The target is a monooxygenase: MGKTFLYTEIQAAVPFDQFDWHQVNTALKTAPGLIRKTWLSGIGTHTIGGFYEFDSAENALAFAQGPFAEEARRAGAPATTRLFDGDIVKDASIDLNSPYYT

The starting binder is a nanobody, numbered sequentially along its chain: EVQLVESGGGLVQPGGSLRLSCAASGFTFLIYGMAWYRQAPGKGRELVAGIGFFGSTEYADSVKGRFTISRDNAKNTLYLQMNSLRPEDTAVYYCAARVYYSGRPSGDYDYWGQGTLVTVSS

Folding the sequences together gives this model.
Amino acid sequence: MGKTFLYTEIQAAVPFDQFDWHQVNTALKTAPGLIRKTWLSGIGTHTIGGFYEFDSAENALAFAQGPFAEEARRAGAPATTRLFDGDIVKDASIDLNSPYYT
Amino acid sequence: EVQLVESGGGLVQPGGSLRLSCAASGFTFLIYGMAWYRQAPGKGRELVAGIGFFGSTEYADSVKGRFTISRDNAKNTLYLQMNSLRPEDTAVYYCAARVYYSGRPSGDYDYWGQGTLVTVSS
């Protein structure tokens, strides 16, 4: 499987501007197959999330089921993950100026 | 292969402090969870503290407020700061790591160190 997007959201103990993202970003730079991430801050939901681009569905799923699931379990926090096929939507996304296709 | 080497154990008086370190080396894949376990003579191995990929921590009730787990992802090093040590903290302390590599992530810790002895003498 090719280009895959991963959406995550987890209930946060603090607002994003009080969250130390530097340590997390250092770790994320070692995640297999991660191309890029946009951080998300929930509006009215008290959640922190991410929109990730992975090079494969395998790498996206492994991240969701490994590091992210472990974080949610350890925190005891409600969390959501979803995977999306990034190849089939390429032309439609480019037509609306998506930054994820070069 | 991941190798985990603990250090910092020793003999300490009750009320004293120690800092344990665990150096991870030889890995070519993501370490997504690390923990300290301990095993006292004649007892089973028990979780002391764990830390996740995003920094969430968990502690055994018996060490909360006294022990602090931390890690430096750039150095692949795990730490355990142990304060207000008690004789019942006497144990061999083990570093453990969960890893992700091609295929399915493991549900259990995949790698373990040899252990470092902590003795708290009364």

All structures here are predicted, and every binding outcome is computed from them rather than measured.

What do the swaps G33D in CDR1 and R98K in CDR3 do to the starting nanobody?

Prediction: The mutant is predicted to bind better and becomes the running best. The starting design cannot be placed reliably on the target, but now D33 forms a salt bridge with target R74, and K98 another with target E70. Each also lies near a like charge, D33 by target E70 and K98 by target R73. Attraction seems to outweigh repulsion, though neither swap can be credited alone.

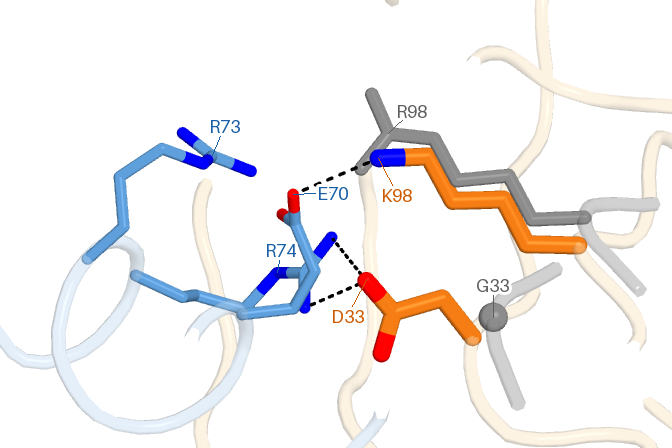
G33D and R98K beside target E70, R73 and R74, with old side chains in gray, new ones in orange and target residues in blue. Dashes in these pictures mark polar contacts in a single prediction; a bond that most other predictions lack is treated as absent in the text.

What happens with S102G in CDR3?

Prediction: The modelled interaction gets stronger, and G102 is carried forward. Serine only grazes target N59, and glycine has no lasting contact. Elsewhere, binder F54 gains a backbone hydrogen bond to target Q23. Added flexibility may help, but the local contacts do not explain the gain.

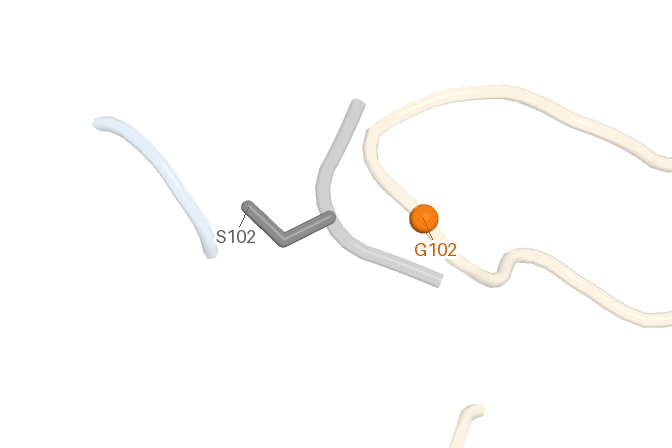
S102G, with the old binder laid onto the new pose and no target residue close enough to draw.

How does the binder fare with G52Y in CDR2 and Y100H in CDR3?

Prediction: This is a large predicted loss, and the running best stands. Before the swaps, G52 brushes target R74, while Y100 packs against target A62 and Q65 and hydrogen-bonds to the latter. The mutant has no dependable pose. Tyrosine may crowd position 52, or the shorter histidine may fail to replace Y100.

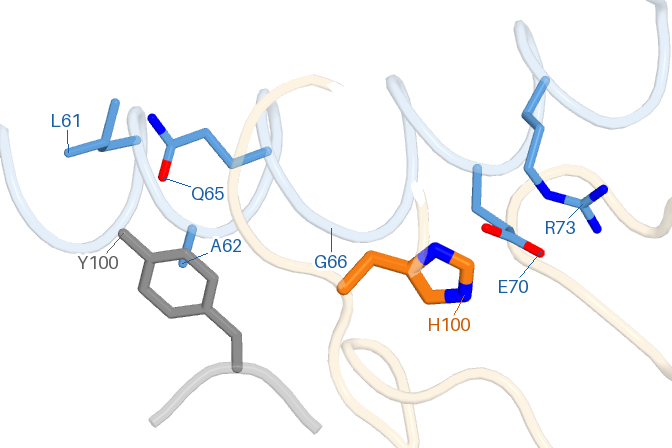
Y100H laid onto the earlier design's pose, near target A62, Q65 and G66.

What comes of pairing F29G in CDR1 with S56R in CDR2?

Prediction: The pair is expected to help, and both swaps enter the running best. Position 29 has no stable target contact either way. S56 hydrogen-bonds to target E71, whereas R56 makes a salt bridge with it, lies against target E71 and A75, and hydrogen-bonds to the backbone of target Q11. The pose also shifts: binder L30 moves from target P32 to A31, and binder F53 leaves target A31 for V24 and L28. That hydrophobic repacking could matter as much as the new charge pair.

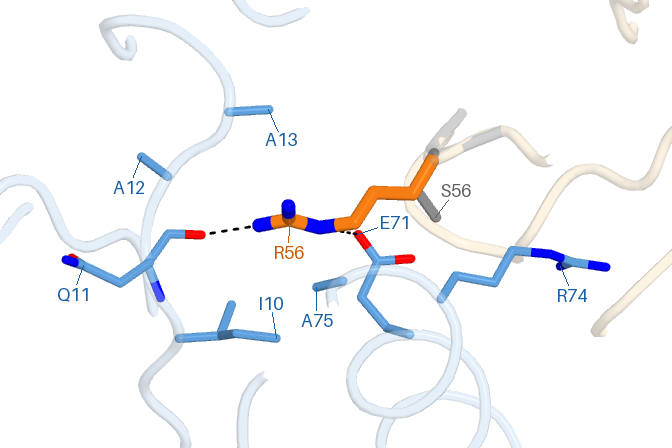
S56R near target Q11, E71 and A75, with the old binder laid onto the new pose.

What is the effect of Y100A on its own?

Prediction: It is predicted to be damaging, so tyrosine stays. Y100 spreads across target P32, A62, F63 and P67, while alanine reaches only A62. The pose shifts, and binder F53 loses target V24 and L28. The tyrosine ring apparently both covers a nonpolar patch and holds the binder in position.

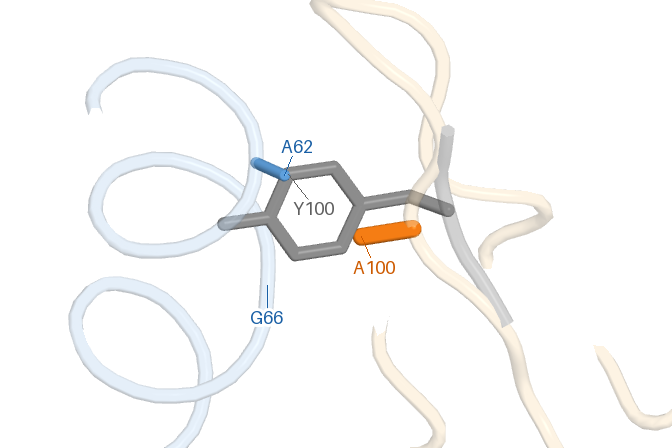
Y100A near target A62 and G66, with the old binder superimposed on the new pose.

Where do E58Q in CDR2 and G102F in CDR3 lead?

Prediction: The mutant is predicted to bind far worse and is set aside. Binder E58 forms salt bridges with target R73 and R74, but neutral glutamine manages only a hydrogen bond to R74. F102 rests on target L61, whereas glycine skims target P32 and N59, and a shift in pose takes binder F53 off target V24 and L28. Lost charge and added bulk are both plausible causes.

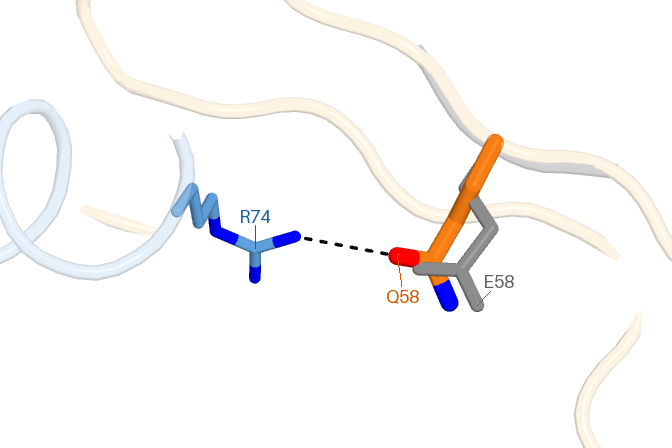
E58Q beside target R74, with the old binder laid onto the new pose.

What if two glycines acquire side chains, through G52D and G103Y?

Prediction: The modelled interaction gets much weaker, so both glycines remain. G52 has only glancing contact with target E71 and R74, and D52 adds a salt bridge to R74. Position 103 in CDR3 trades faint contact with target E58, N59 and A62 for faint contact with L61. Binder F53 again loses target V24 and L28 as the pose moves, suggesting that an extra charge pair cannot make up for displaced packing.

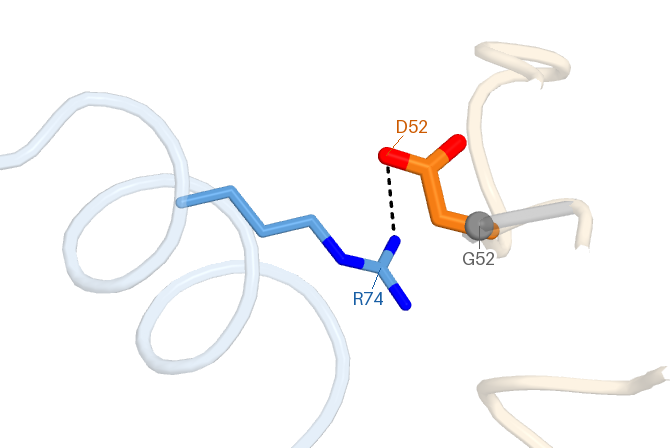
G52D beside target R74, with the old binder superimposed on the new pose.

How does R56S compare with the running best?

Prediction: It brings a predicted gain and is kept. Arginine's salt bridge to target E71 and bond to target Q11 disappear. Serine hydrogen-bonds to E71 through both backbone and side chain, and nestles against target R74 and A75. New backbone hydrogen bonds link binder G55 to target E71 and binder L30 to target T30, so the small residue may permit a closer fit. This mutant differs from the S102G design only by F29G, which points to that swap as the useful half of the earlier pair.

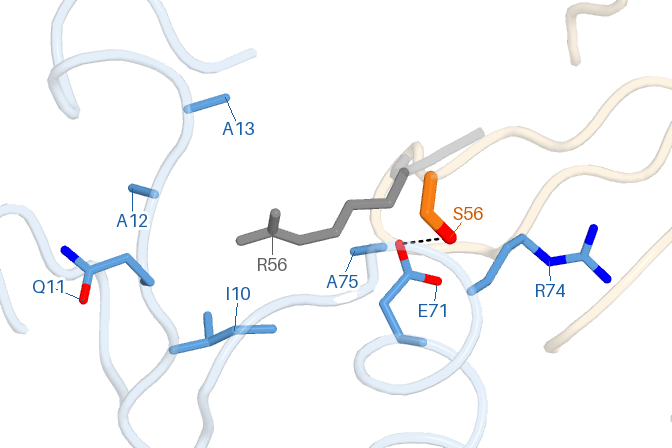
R56S among target Q11, E71, R74 and A75.

What follows from making I51T and F54M together in CDR2?

Prediction: The combination is predicted to be advantageous and becomes the running best. Position 51 hardly reaches target R74 with either residue. Binder F54 contacts target F19, V24, W39 and E71, while M54 contacts V24, F68 and E71 and preserves the backbone hydrogen bond to E71. Binder F53 gains packing against target E71, and binder S56 a hydrogen bond to target R74, although binder G55 and Y109 each lose one. Either swap might let the loop adjust.

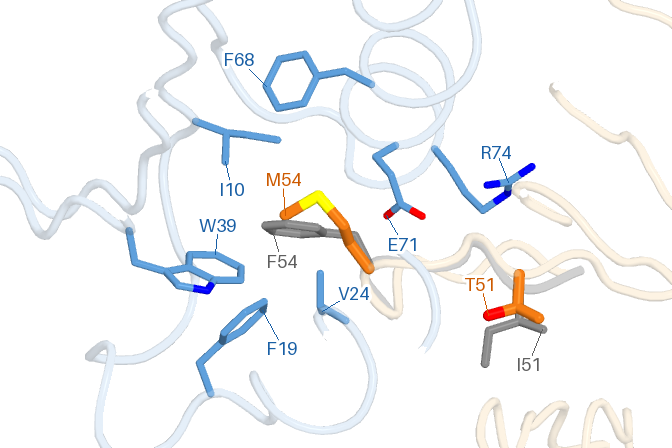
I51T and F54M with target F19, V24, W39, F68, E71 and R74.

What about Y32I in CDR1 with T57I in CDR2?

Prediction: The pair is expected to hurt badly and is dropped. Y32 lies across target G66, P67 and E70, but isoleucine keeps only P67. Position 57 just brushes target R74 either way. Binder K98 also loses its salt bridge to target E70, and binder L30 its bond to target T30, so the ring may support neighbouring contacts, though T57I could share the blame.

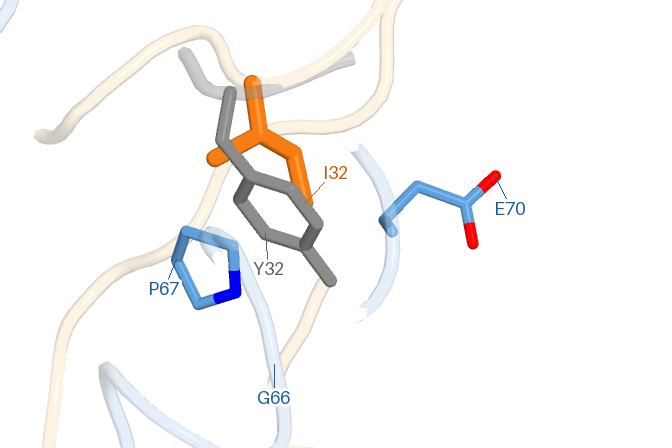
Y32I beside target G66, P67 and E70.

And if M54F is combined with Y101K in CDR3?

Prediction: The swaps are predicted to be tolerated, with about the same result, and the running best is unchanged. F54 recovers target F19 and W39 in place of F68, keeping V24 and E71. Tyrosine and lysine at 101 both graze target P32. Unless the effects cancel, position 54 seems to accept either large hydrophobic residue.

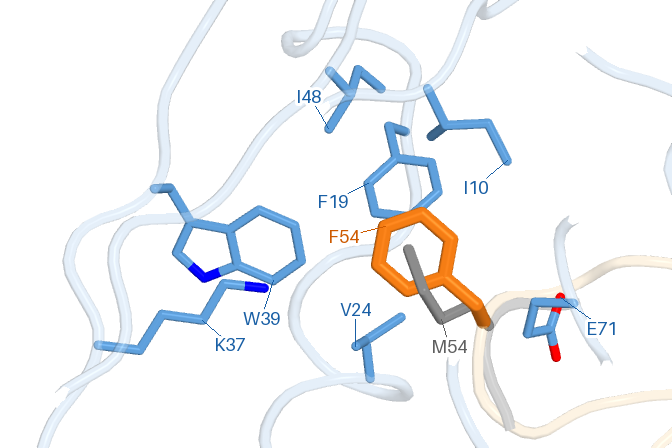
M54F among target F19, V24, W39 and E71.

What does Y32R do alone?

Prediction: The modelled interaction gets weaker, so Y32 stays. Arginine gives up target G66, P67 and E70 and finds no lasting partner. Binder I31 picks up contacts, but binder L30 loses target T30, A31 and F63. This surface seems to prefer a flat ring to a flexible positive side chain, despite the acidic E70.

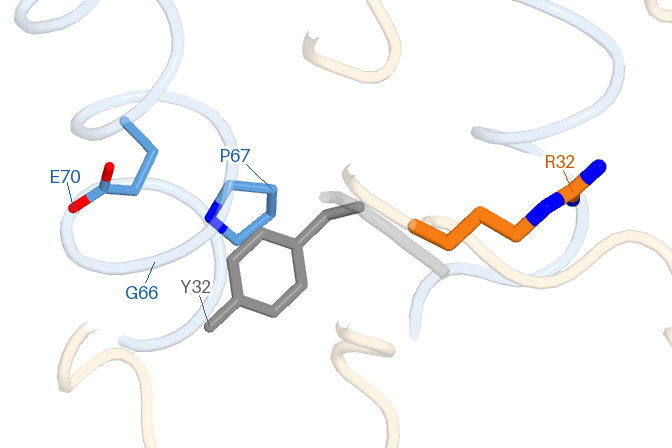
Y32R near target G66, P67 and E70.

How do T28R in CDR1 and Y100K in CDR3 perform together?

Prediction: They bring a large predicted loss, and neither is kept. T28 skims target T30, while R28 holds no contact. Y100 now covers target A31, P32, A62, F63 and P67 and hydrogen-bonds to the backbones of P32 and N59. Lysine retains none of this, and binder K98 loses its salt bridge too. Given Y100A, the missing ring is the likelier cause.

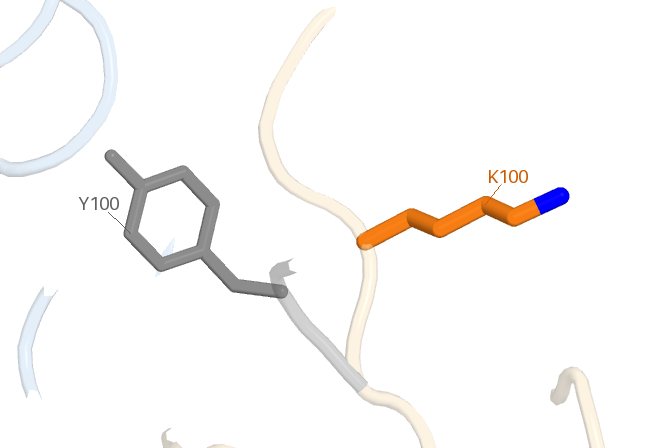
Y100K, with the old binder laid onto the new pose and no target residue near enough to draw.

What is the result of F53M in CDR2?

Prediction: The mutant is predicted to bind worse, leaving F53 in place. Phenylalanine sits against target V24, A27, L28, F63, P67 and E71, with a backbone hydrogen bond to E71. Methionine keeps only L28, F63 and P67, so its slimmer chain probably underfills this hydrophobic groove between helices.

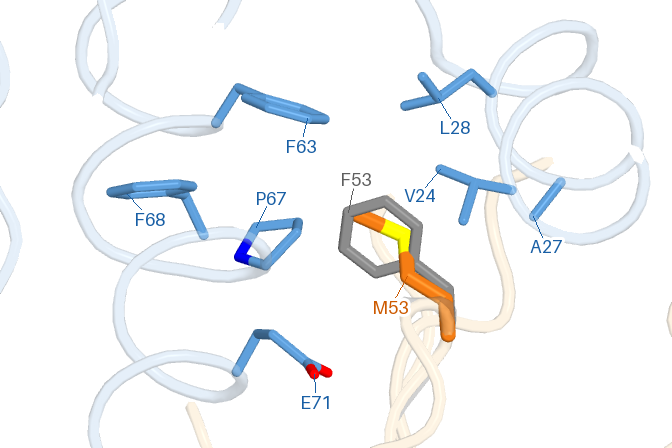
F53M among target V24, A27, L28, F63, P67 and E71.

And F53V at the same position?

Prediction: This swap is also expected to hurt and is passed over. Valine preserves the backbone hydrogen bond to target E71 but none of the ring's packing. It is hydrophobic, yet apparently too short to reach into the groove.

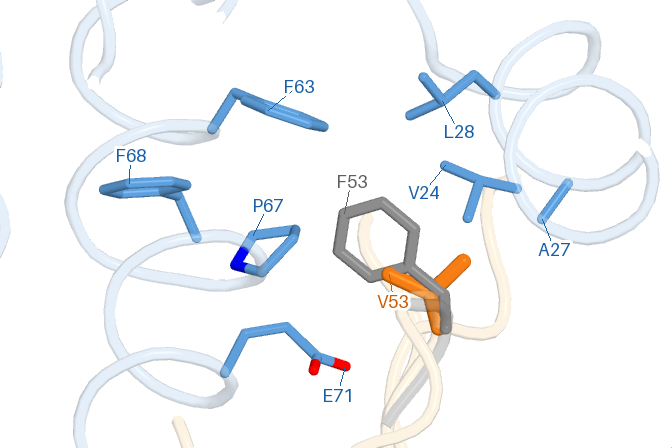
F53V near target V24, L28, F63 and E71.

What changes with L30K in CDR1 and E58D in CDR2?

Prediction: The pair is predicted to be very damaging, and the running best holds. Binder L30 contacts target A27, A31, F63 and P67, with a backbone-to-backbone hydrogen bond to T30, whereas lysine merely grazes T30. Aspartate at 58 keeps both salt bridges to target R73 and R74. Suspicion therefore falls on placing a charge against a nonpolar patch, though L30K is not tested alone.

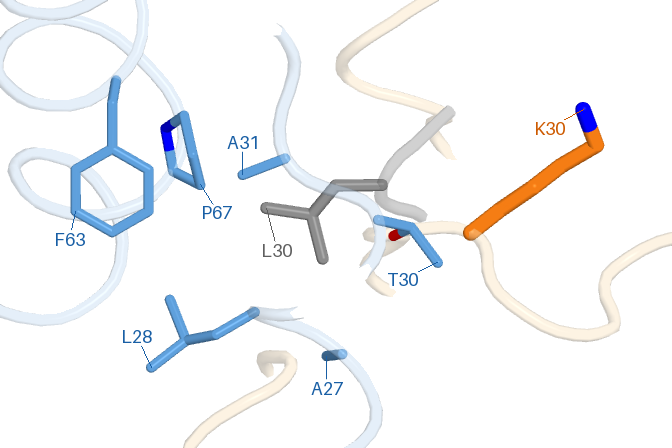
L30K beside target A27, T30, A31, F63 and P67.

How does E58Y combine with G102F?

Prediction: The outcome is a predicted loss, so neither swap is adopted. Tyrosine replaces the salt bridges to target R73 and R74 with faint contact to R74. F102 leans on target P32, which glycine only skims. As with E58Q, the missing charge is a plausible cause, but both mutants also carry G102F.

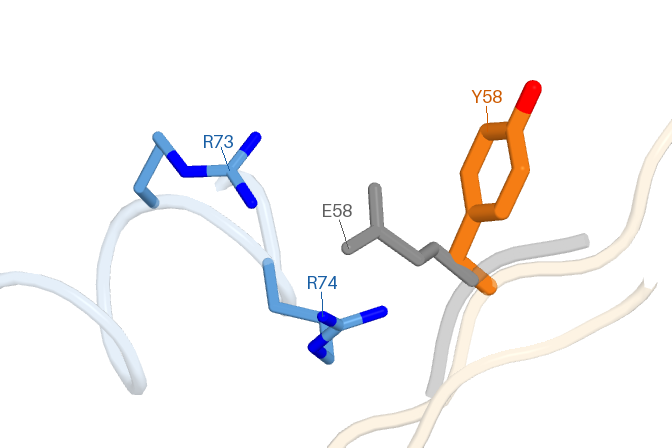
E58Y beside target R73 and R74.

The overall best carries F29G, G33D, I51T, F54M, R98K and S102G, and is predicted to bind far better than the start, with a confidently modelled interface: EVQLVESGGGLVQPGGSLRLSCAASGFTGLIYDMAWYRQAPGKGRELVAGTGFMGSTEYADSVKGRFTISRDNAKNTLYLQMNSLRPEDTAVYYCAAKVYYGGRPSGDYDYWGQGTLVTVSS

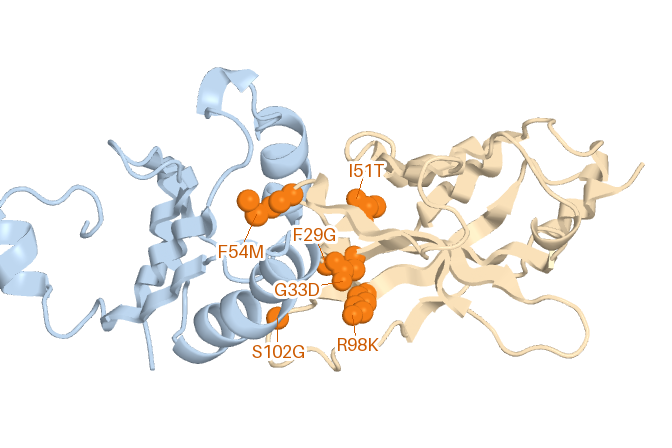
The final complex, with the target in pale blue, the binder in pale orange and side chains that differ from the start as orange spheres.

What does this target want from a binder?

The predictions favor hydrophobic coverage of its helices, through binder L30, Y32, F53 and Y100, with methionine or phenylalanine at 54. Beside that patch they favor complementary charges: acidic residues at binder 33 and 58 facing the target's arginines, and K98 facing target E70. Serine suits position 56 better than arginine, hydrogen-bonding to target E71 and R74, and the best design has glycines at 29, 52, 102 and 103. The predictions argue against losing the rings at 32, 53 or 100 and, less certainly because those swaps come in pairs, against charging position 30, neutralizing position 58 or adding bulk at 52, 102 or 103.